Designing a minibinder for a bacterial methylated-DNA--protein-cysteine methyltransferase

Target sequence: MQSALEPHIAVRRRNPGTKGGHHSRCLRPLETPLGAMLAGASDEGLGLLAFADQPNLESLLARLARDMGGGFERGDHPILDQLQIELEEYFNGPRKAFEVPLQLRGSDFQRAVWHGLAEIPWGQTESYGALAARVGFPGASRAVGSANGDNRLAIVLPCHRVLRADGGLSGYAGGVWRKRRLLELEQDRA

Starting binder sequence: MTLEEIWDVAMDLLEEKGIHDPKIPGKVLIALNRAIQKYDLESLTKEEITKIIEEIIEEVLAQ

Predicted structure:
């Protein structure tokens, strides 16, 4: 799954030893039980976590590059190391909440929704309408759904926990099958 | 009109306009929410709501 952002696509070779690394936006593939993901971070926090096969990946990366003032370079970062550990703990055992720092770039409306997503506890769900009301936009279920579709941090911002009022799954950027698997994982260990 | 119907009109208009700058829809939604909080928009017709939202869109685009 790492092929979408291999060196031939994104990066010219850089001089070794000329970079301290603290200003770099680093991108790295991660393996998960639900498939390969791409993770991106800077010193300000995790800014990208997306499934490598999701259809909107290239447009998402382009929007992120504009929002962050530059593109990612393939590389390592301590925040990505922390993310990898936390994802392993989430899939294999006890972790129910993420501690990795986040860098959320988006419109004021998107950020309000994304912060609201972060408050939905592990093992619980919320309807689009309930979320809309809770984040200050009562009635705006469809607009909230659009912001969920633009989620930059799959799993960590738990848009998979938002359902239709009838319990239906609706959509998920990584595919409805992953949304179902995440919900099952959180119910099996609840 | 219900609040849900008002928001749906806004979403329809934003889709129709095909706005390329991804920050414009978010600014429109924030401005509409302020209008909903300040005025009794639920007492208005769909035609009146559509005109209000079109004005909001034009104001945001003029920025």
């Amino acid at each position: 799954m790492q092929s979408a952002l291999e060196p031939h696509i994104a990066v010219r070779r850089r001089n070794p030893g000329t970079k301290g690394g603290h200003h770099s936006r680093c991108l790295r593939p991660l393996e998960t039980p639900l498939g390969a993901m791409l993770a991106g971070a800077s010193d300000e926090g995790l800014g990208l976590l997306a499934f490598a096969d999701q259809p909107n990946l290239e447009s998402l990366l382009a929007r992120l590059a504009r929002d962050m003032g530059g593109g990612f370079e393939r590389g390592d970062h301590p925040i990505l190391d922390q993310l990898q550990i936390e994802l392993e703990e989430y899939f294999n055992g006890p972790r129910k909440a993420f501690e990795v720092p986040l860098q959320l770039r988006g419109s004021d409306f998107q950020r309000a929704v994304w912060h609201g997503l972060a408050e939905i506890p592990w093992g619980q769900t919320e309807s689009y309408g309930a979320l809309a009301a809770r984040v200050g936009f009562p009635g705006a279920s469809r607009a909230v759904g659009s912001a969920n579709g633009d989620n930059r941090l799959a799993i960590v911002l738990p848009c998979h926990r938002v359902l239709r009022a009838d319990g239906g799954l609706s959509g998920y950027a990584g595919g409805v099958w992953r949304k179902r698997r995440l919900l099952e994982l959180e119910q099996d260990r609840a | 009109m219900t609040l849900e119907e008002i928001w749906d009109v806004a979403m329809d208009l934003l889709e129709e306009k095909g706005i390329h700058d991804p920050k414009i829809p978010g600014k429109v939604l924030i401005a509409l929410n302020r209008a909903i909080q300040k005025y009794d928009l639920e007492s208005l017709t769909k035609e009146e709501i559509t005109k209000i939202i079109e004005e909001i869109i034009e104001e945001v685009l003029a920025q």

All structures and binding effects described here are computed predictions, not experimental measurements.

Round 1 tests Pro22→Glu against the starting binder, our first reference. The proline, in the binder's second helix, makes no lasting contact with the target. How would you summarise the effect on binding?

Result: Enhanced binding is predicted. Glu22 rests against the target's Arg63 and forms salt bridges with Arg63 and Arg152. These attractions probably outweigh repulsion from nearby target Asp67. This variant becomes the reference.

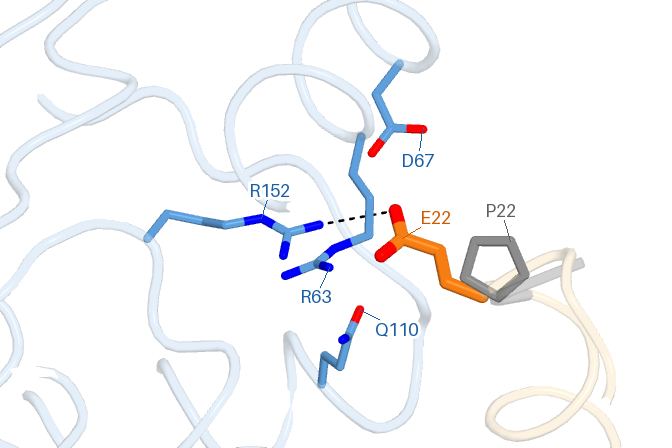
Pro22→Glu beside target Arg63, Asp67, Gln110 and Arg152, with the old side chain gray, the new one orange and target residues blue. These views use one predicted model apiece and draw its polar contacts as dashes; the discussion ignores those that don't recur across predictions.

Round 2 tries Trp7→Leu in the first helix. The tryptophan lies against the target loop at Phe137, Gly139 and Ala140 and hydrogen-bonds to the Pro138 backbone. Does this replacement reduce binding?

Result: Yes, predicted binding falls sharply, and no reliable bound arrangement emerges. A small, branched leucine may cover this loop less well than a flat ring. The reference stays.

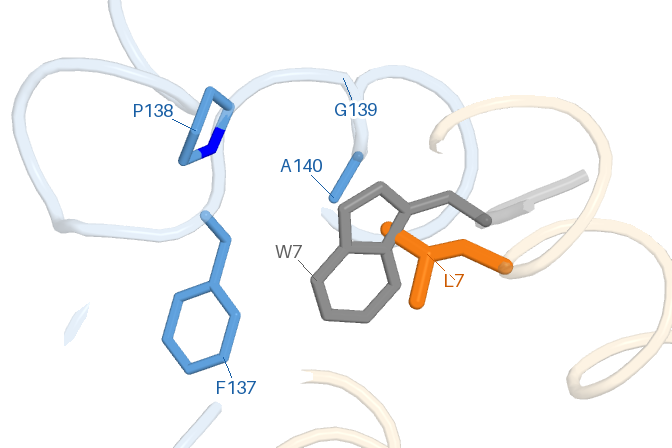
Trp7→Leu with target Phe137, Pro138, Gly139 and Ala140.

Round 3 combines Trp7→Phe + Gly18→Glu. Trp7 covers that same target loop, while Gly18 sits in a binder loop without lasting target contact. What outcome would you anticipate?

Result: A predicted improvement, and both replacements enter the reference. Phe7 lies against Gly139 and Ala140, and Glu18 makes no persistent contact. The tryptophan's hydrogen bond appears dispensable, but neither replacement alone can be credited with the gain.

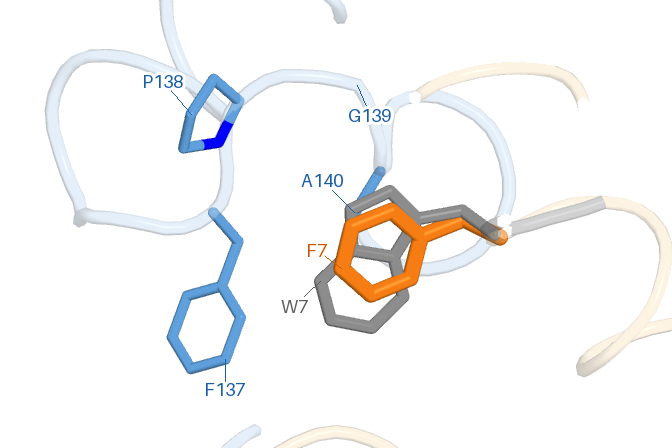
Trp7→Phe with target Phe137, Pro138, Gly139 and Ala140.

Round 4 makes Lys23→His + Arg34→Glu in the second helix. Lys23 only grazes target Ser107, and Arg34 has no regular partner on the target. What is the consequence for binding?

Result: Enhanced binding is predicted, and the reference takes both replacements. His23 hydrogen-bonds to target Asp67 and rests on Ser107, while binder Glu22 gains a hydrogen bond to target Gln110. This polar network may explain the gain, though Glu34, without lasting contact, could help by making the binder more negative toward an arginine-rich surface.

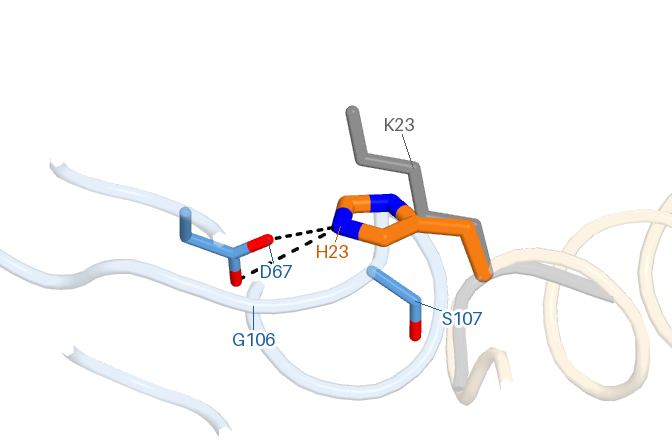
Lys23→His with target Asp67, Gly106 and Ser107.

Round 5 tests Glu15→Arg in the first helix, where the glutamate forms a salt bridge with target Arg142. Does reversing the charge reduce binding?

Result: No, predicted binding holds, even though Arg15 puts a positive charge near Arg142. The bridge may contribute little, as is common for solvent-exposed charge pairs. The reference keeps Glu15.

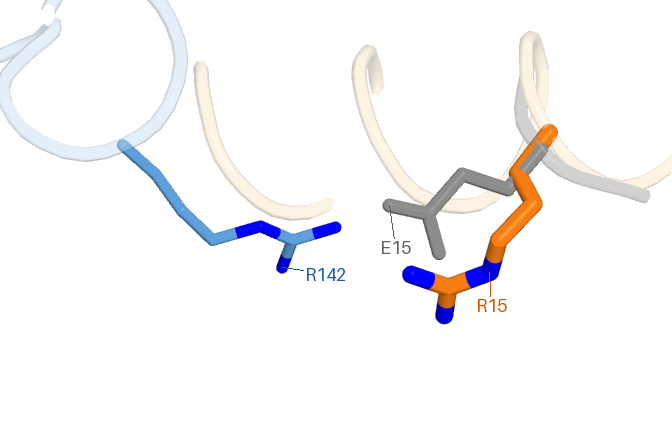
Glu15→Arg with target Arg142.

Round 6 pairs Glu4→Asp + Glu15→Asn in the first helix. Glu4 brushes target Gly139, and Glu15 bridges to Arg142. What would you expect?

Result: Essentially no predicted change. Asp4 settles against Gly139, while Asn15 only skims Arg142, again suggesting that this bridge is optional. Neither replacement is kept.

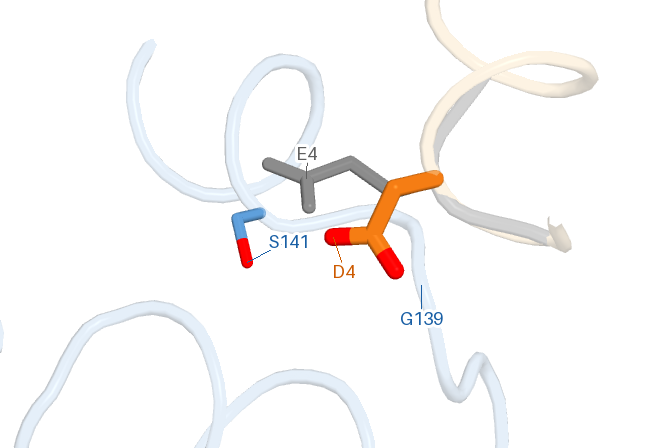
Glu4→Asp with target Gly139 and Ser141.

Round 7 tries Asp8→Gln + Glu22→Gln. Asp8, in the first helix, just reaches target Arg142, while Glu22 engages Arg63, Arg152 and Gln110, close to the acidic Asp67 and Asp150. How would you sum up the effect?

Result: Greatly reduced binding is predicted, so the reference stands. Gln8 leans on Arg142, and binder Glu4 on Gly139. Gln22 still touches Arg63 and hydrogen-bonds to its backbone and to Asp67, but cannot form salt bridges. Their loss is a likely cause, given round 1, although position 8 also loses its charge.

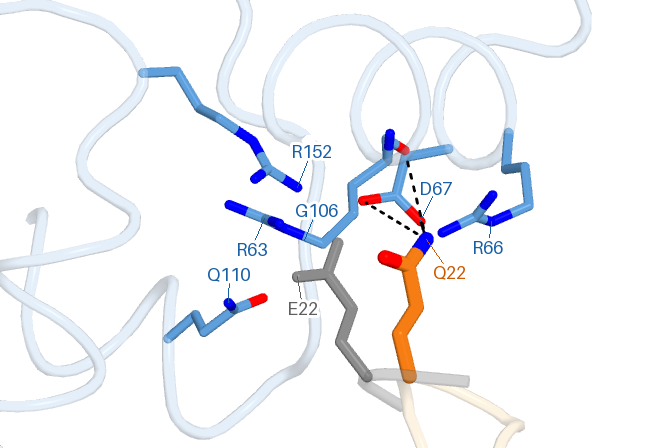
Glu22→Gln with target Arg63, Arg66, Asp67, Gly106, Gln110 and Arg152.

Round 8 makes Asp12→Thr in the first helix, where the aspartate forms another salt bridge with target Arg142. Does this weaken binding?

Result: No, computed binding holds. Thr12 hydrogen-bonds to Arg142, and binder Asp8 gains a backbone hydrogen bond with the same arginine. These neutral interactions may substitute for the bridge. The reference retains Asp12.

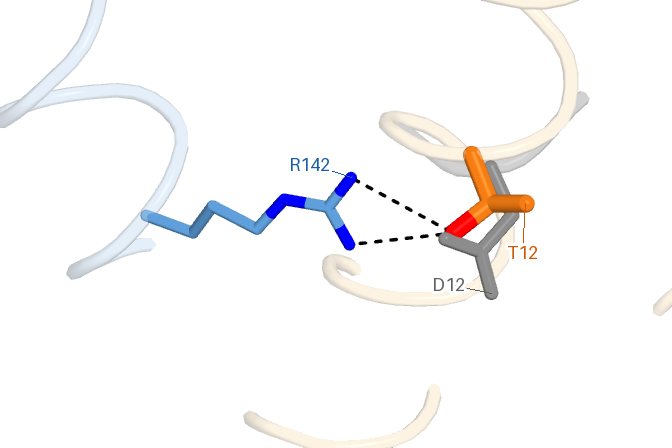
Asp12→Thr with target Arg142.

Round 9 tests Gly26→Leu in the second helix, where the glycine lightly touches target Ser107 and Phe109. What outcome would you anticipate?

Result: A steep predicted decline, with no dependable model of the complex. Glycine probably lets the helix approach so closely that leucine has no room. Gly26 stays.

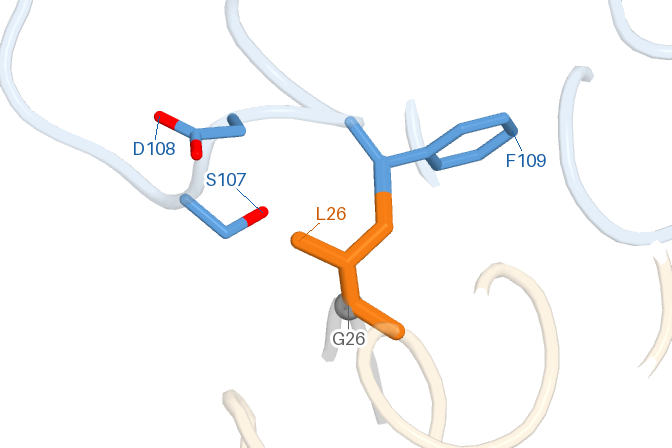
Gly26→Leu with target Ser107, Asp108 and Phe109.

Round 10 tries Glu15→Tyr, putting an aromatic ring in place of the acid that pairs with target Arg142. What is the consequence for binding?

Result: Binding is predicted to be about the same. Tyr15 finds no lasting partner, consistent with a tolerant position at the interface's edge. The reference is unchanged.

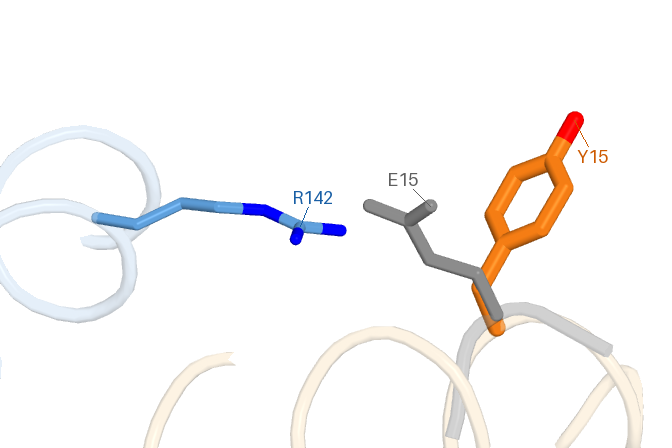
Glu15→Tyr with target Arg142.

Round 11 combines Glu4→Leu + Leu29→Ile. Glu4 grazes target Gly139, while Leu29, in the second helix, nestles against Phe109 and Ala143. Does the pair reduce binding?

Result: Yes, predicted binding drops heavily, and neither is kept. Leu4 brushes Gly139 and Ser141, Ile29 keeps leucine's partners and adds Phe137, and binder Asp8 gains a salt bridge to Arg142. These contacts do not explain the loss, which could come from either replacement.

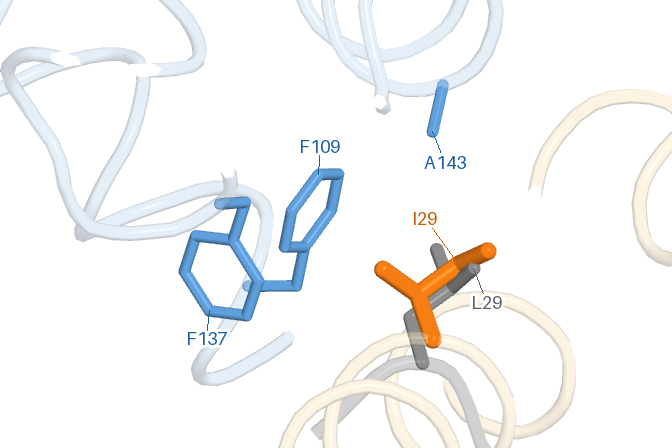
Leu29→Ile with target Phe109, Phe137 and Ala143.

Round 12 tests Leu29→Tyr alone, at the same contact with target Phe109 and Ala143. What would you expect?

Result: A large predicted decline, so Leu29 stays. Tyr29 lies instead against target Phe137, Pro138 and Ala140, hydrogen-bonding to the Pro138 backbone. Binder Leu3 loses Pro138, Phe7 trades Gly139 for Ala143, and Glu22 loses its Gln110 hydrogen bond. Despite new contacts from Glu4 and Glu22, the bulky ring seems to push the binder into a poorer fit.

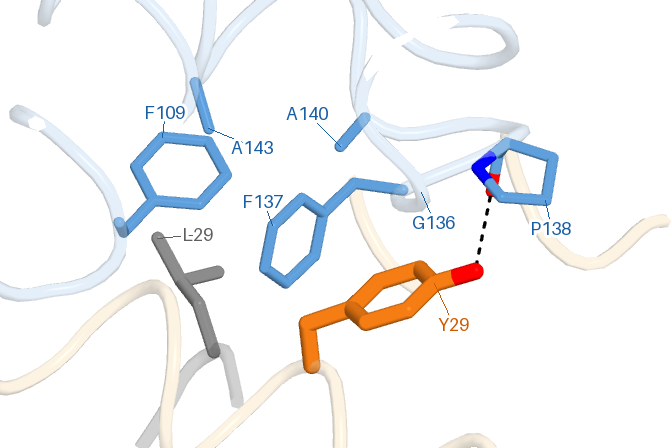
Leu29→Tyr with target Phe109, Gly136, Phe137, Pro138, Ala140 and Ala143.

Round 13 pairs Phe7→Met + Asp12→Gln. Phe7 covers target Gly139 and Ala140, and Asp12 bridges to Arg142. How would you summarise the effect?

Result: Reduced binding is predicted, and the reference stands. Met7 touches the same residues as the ring did, but Gln12 has no lasting contact. Methionine's flexibility, the lost link to Arg142, or both may be responsible.

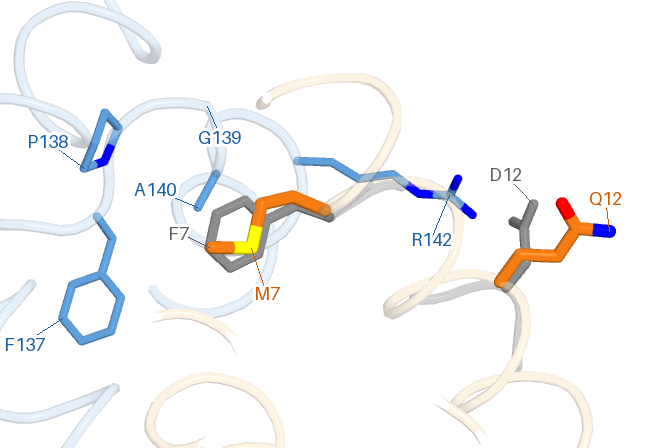
Phe7→Met + Asp12→Gln with target Phe137, Pro138, Gly139, Ala140 and Arg142.

Round 14 makes His23→Lys + Asn33→Phe. His23 hydrogen-bonds to target Asp67 and touches Ser107, while Asn33, in the second helix, hydrogen-bonds to the Gly136 backbone and rests on Phe137. Does binding suffer?

Result: Yes, it is predicted to fall substantially, and both replacements are dropped. Lys23 only skims Asp67, Gly106 and Ser107, and binder Glu22 loses its hydrogen bond to Gln110. Phe33 touches Gly136 and Phe137, but its ring cannot replace the amide's hydrogen bond. Lost polar contacts at either site could account for the fall.

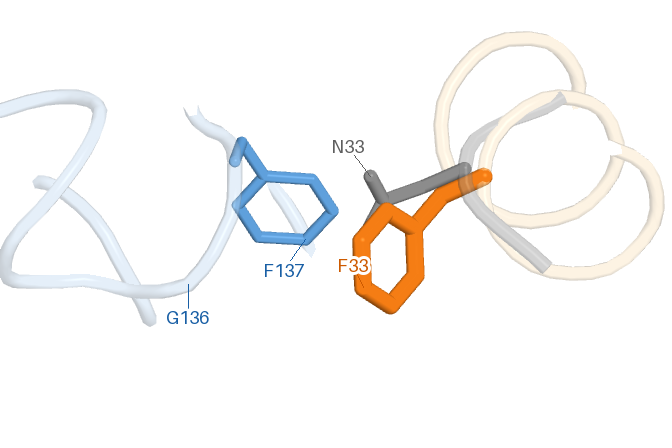
Asn33→Phe with target Gly136 and Phe137.

Round 15 tries Glu4→Leu + Asn33→Met. Glu4 brushes target Gly139, and Asn33 engages Gly136 and Phe137. What outcome would you anticipate?

Result: A severe predicted decline, with no trustworthy binding position. Methionine also lacks the amide that bonds to Gly136, but Leu4 appeared in round 11's decline too, so the cause is unresolved. The reference remains.

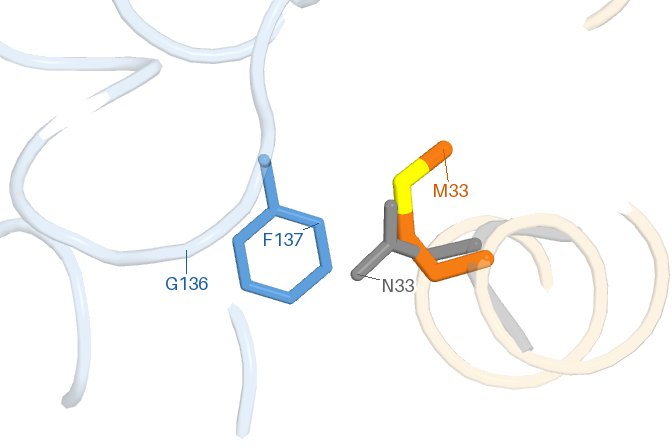
Asn33→Met, overlaid on the reference pose, with target Gly136 and Phe137.

Round 16 combines Asp8→Arg + Asp12→Asn. Asp8 lightly touches target Arg142, and Asp12 forms a salt bridge with it. What is the consequence for binding?

Result: Much weaker binding is predicted, and the complex cannot be modelled reliably. Removing both acids while adding a positive charge may repel Arg142, even though neutral Thr12 alone was tolerated. Both aspartates stay.

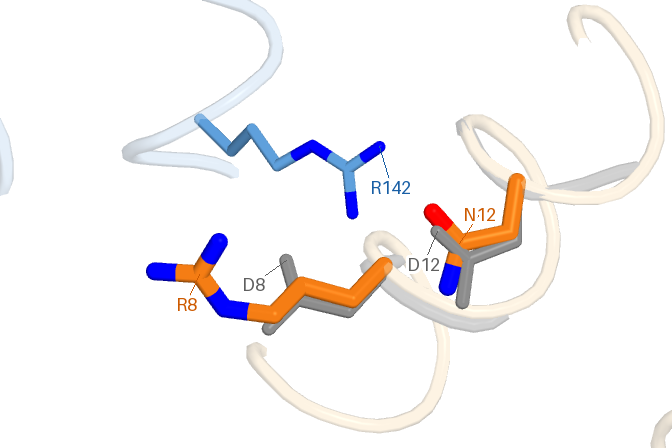
Asp8→Arg + Asp12→Asn, overlaid on the reference pose, with target Arg142.

Round 17 tests Glu15→Met + Glu22→Asp. Glu15 pairs with target Arg142, while Glu22 bridges to Arg63 and Arg152 and hydrogen-bonds to Gln110. Does this reduce binding?

Result: No, predicted binding holds. Met15 merely grazes Arg142, but Asp22 preserves the salt bridges and the hydrogen bond, suggesting that charge matters more than length at position 22. Neither replacement is adopted.

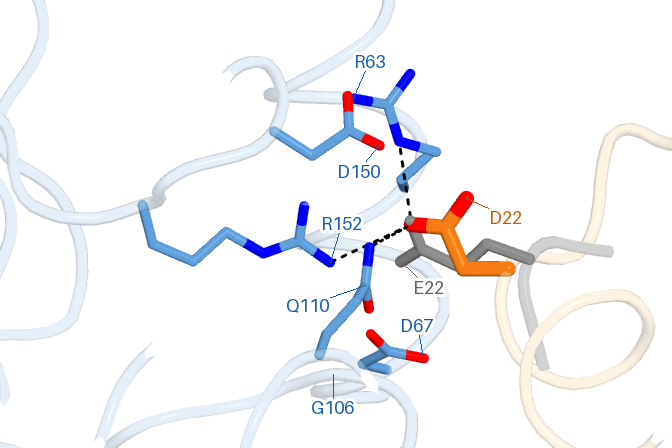
Glu22→Asp with target Arg63, Asp67, Gly106, Gln110, Asp150 and Arg152.

The best design is therefore the reference from round 4, carrying Trp7→Phe + Gly18→Glu + Pro22→Glu + Lys23→His + Arg34→Glu. It is predicted to bind far better than the starting binder, with a confidently modelled interface.

Final binder sequence: MTLEEIFDVAMDLLEEKEIHDEHIPGKVLIALNEAIQKYDLESLTKEEITKIIEEIIEEVLAQ

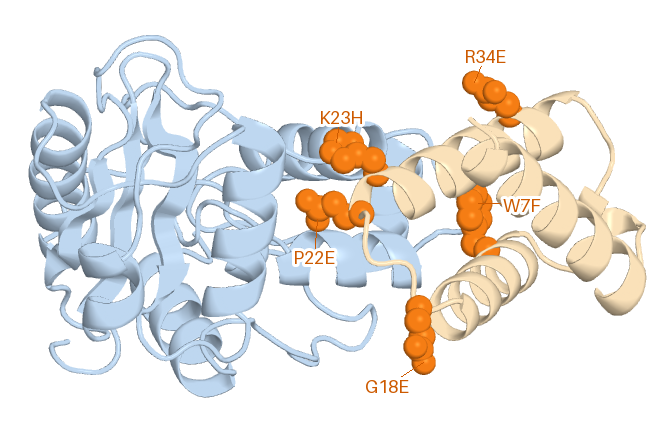
The final complex, with the target pale blue, the binder pale orange and side chains that differ from the start shown as orange spheres.

What does this target want? The predictions favor an acid at binder position 22, facing target Arg63 and Arg152. They also favor an aromatic ring at 7 over the Gly139–Ala140 loop, glycine at 26, and leucine at 29 against Phe109 and Ala143. His23 and Asn33 appear worth keeping for their hydrogen bonds to target Asp67 and Gly136, though neither was changed alone. Binder Leu3, Met11 and Ile30 supply further nonpolar contact, but their importance is untested.

Near target Arg142, the predictions favor an acid or a hydrogen-bonding threonine at binder position 12, while position 15 accepts varied side chains. They argue against leucine at 7 and added bulk at 26 or 29. With less certainty, because these replacements came in pairs, they also argue against neutralising 22, losing the acid at 8, isoleucine at 29, and hydrophobic residues at 4 or 33.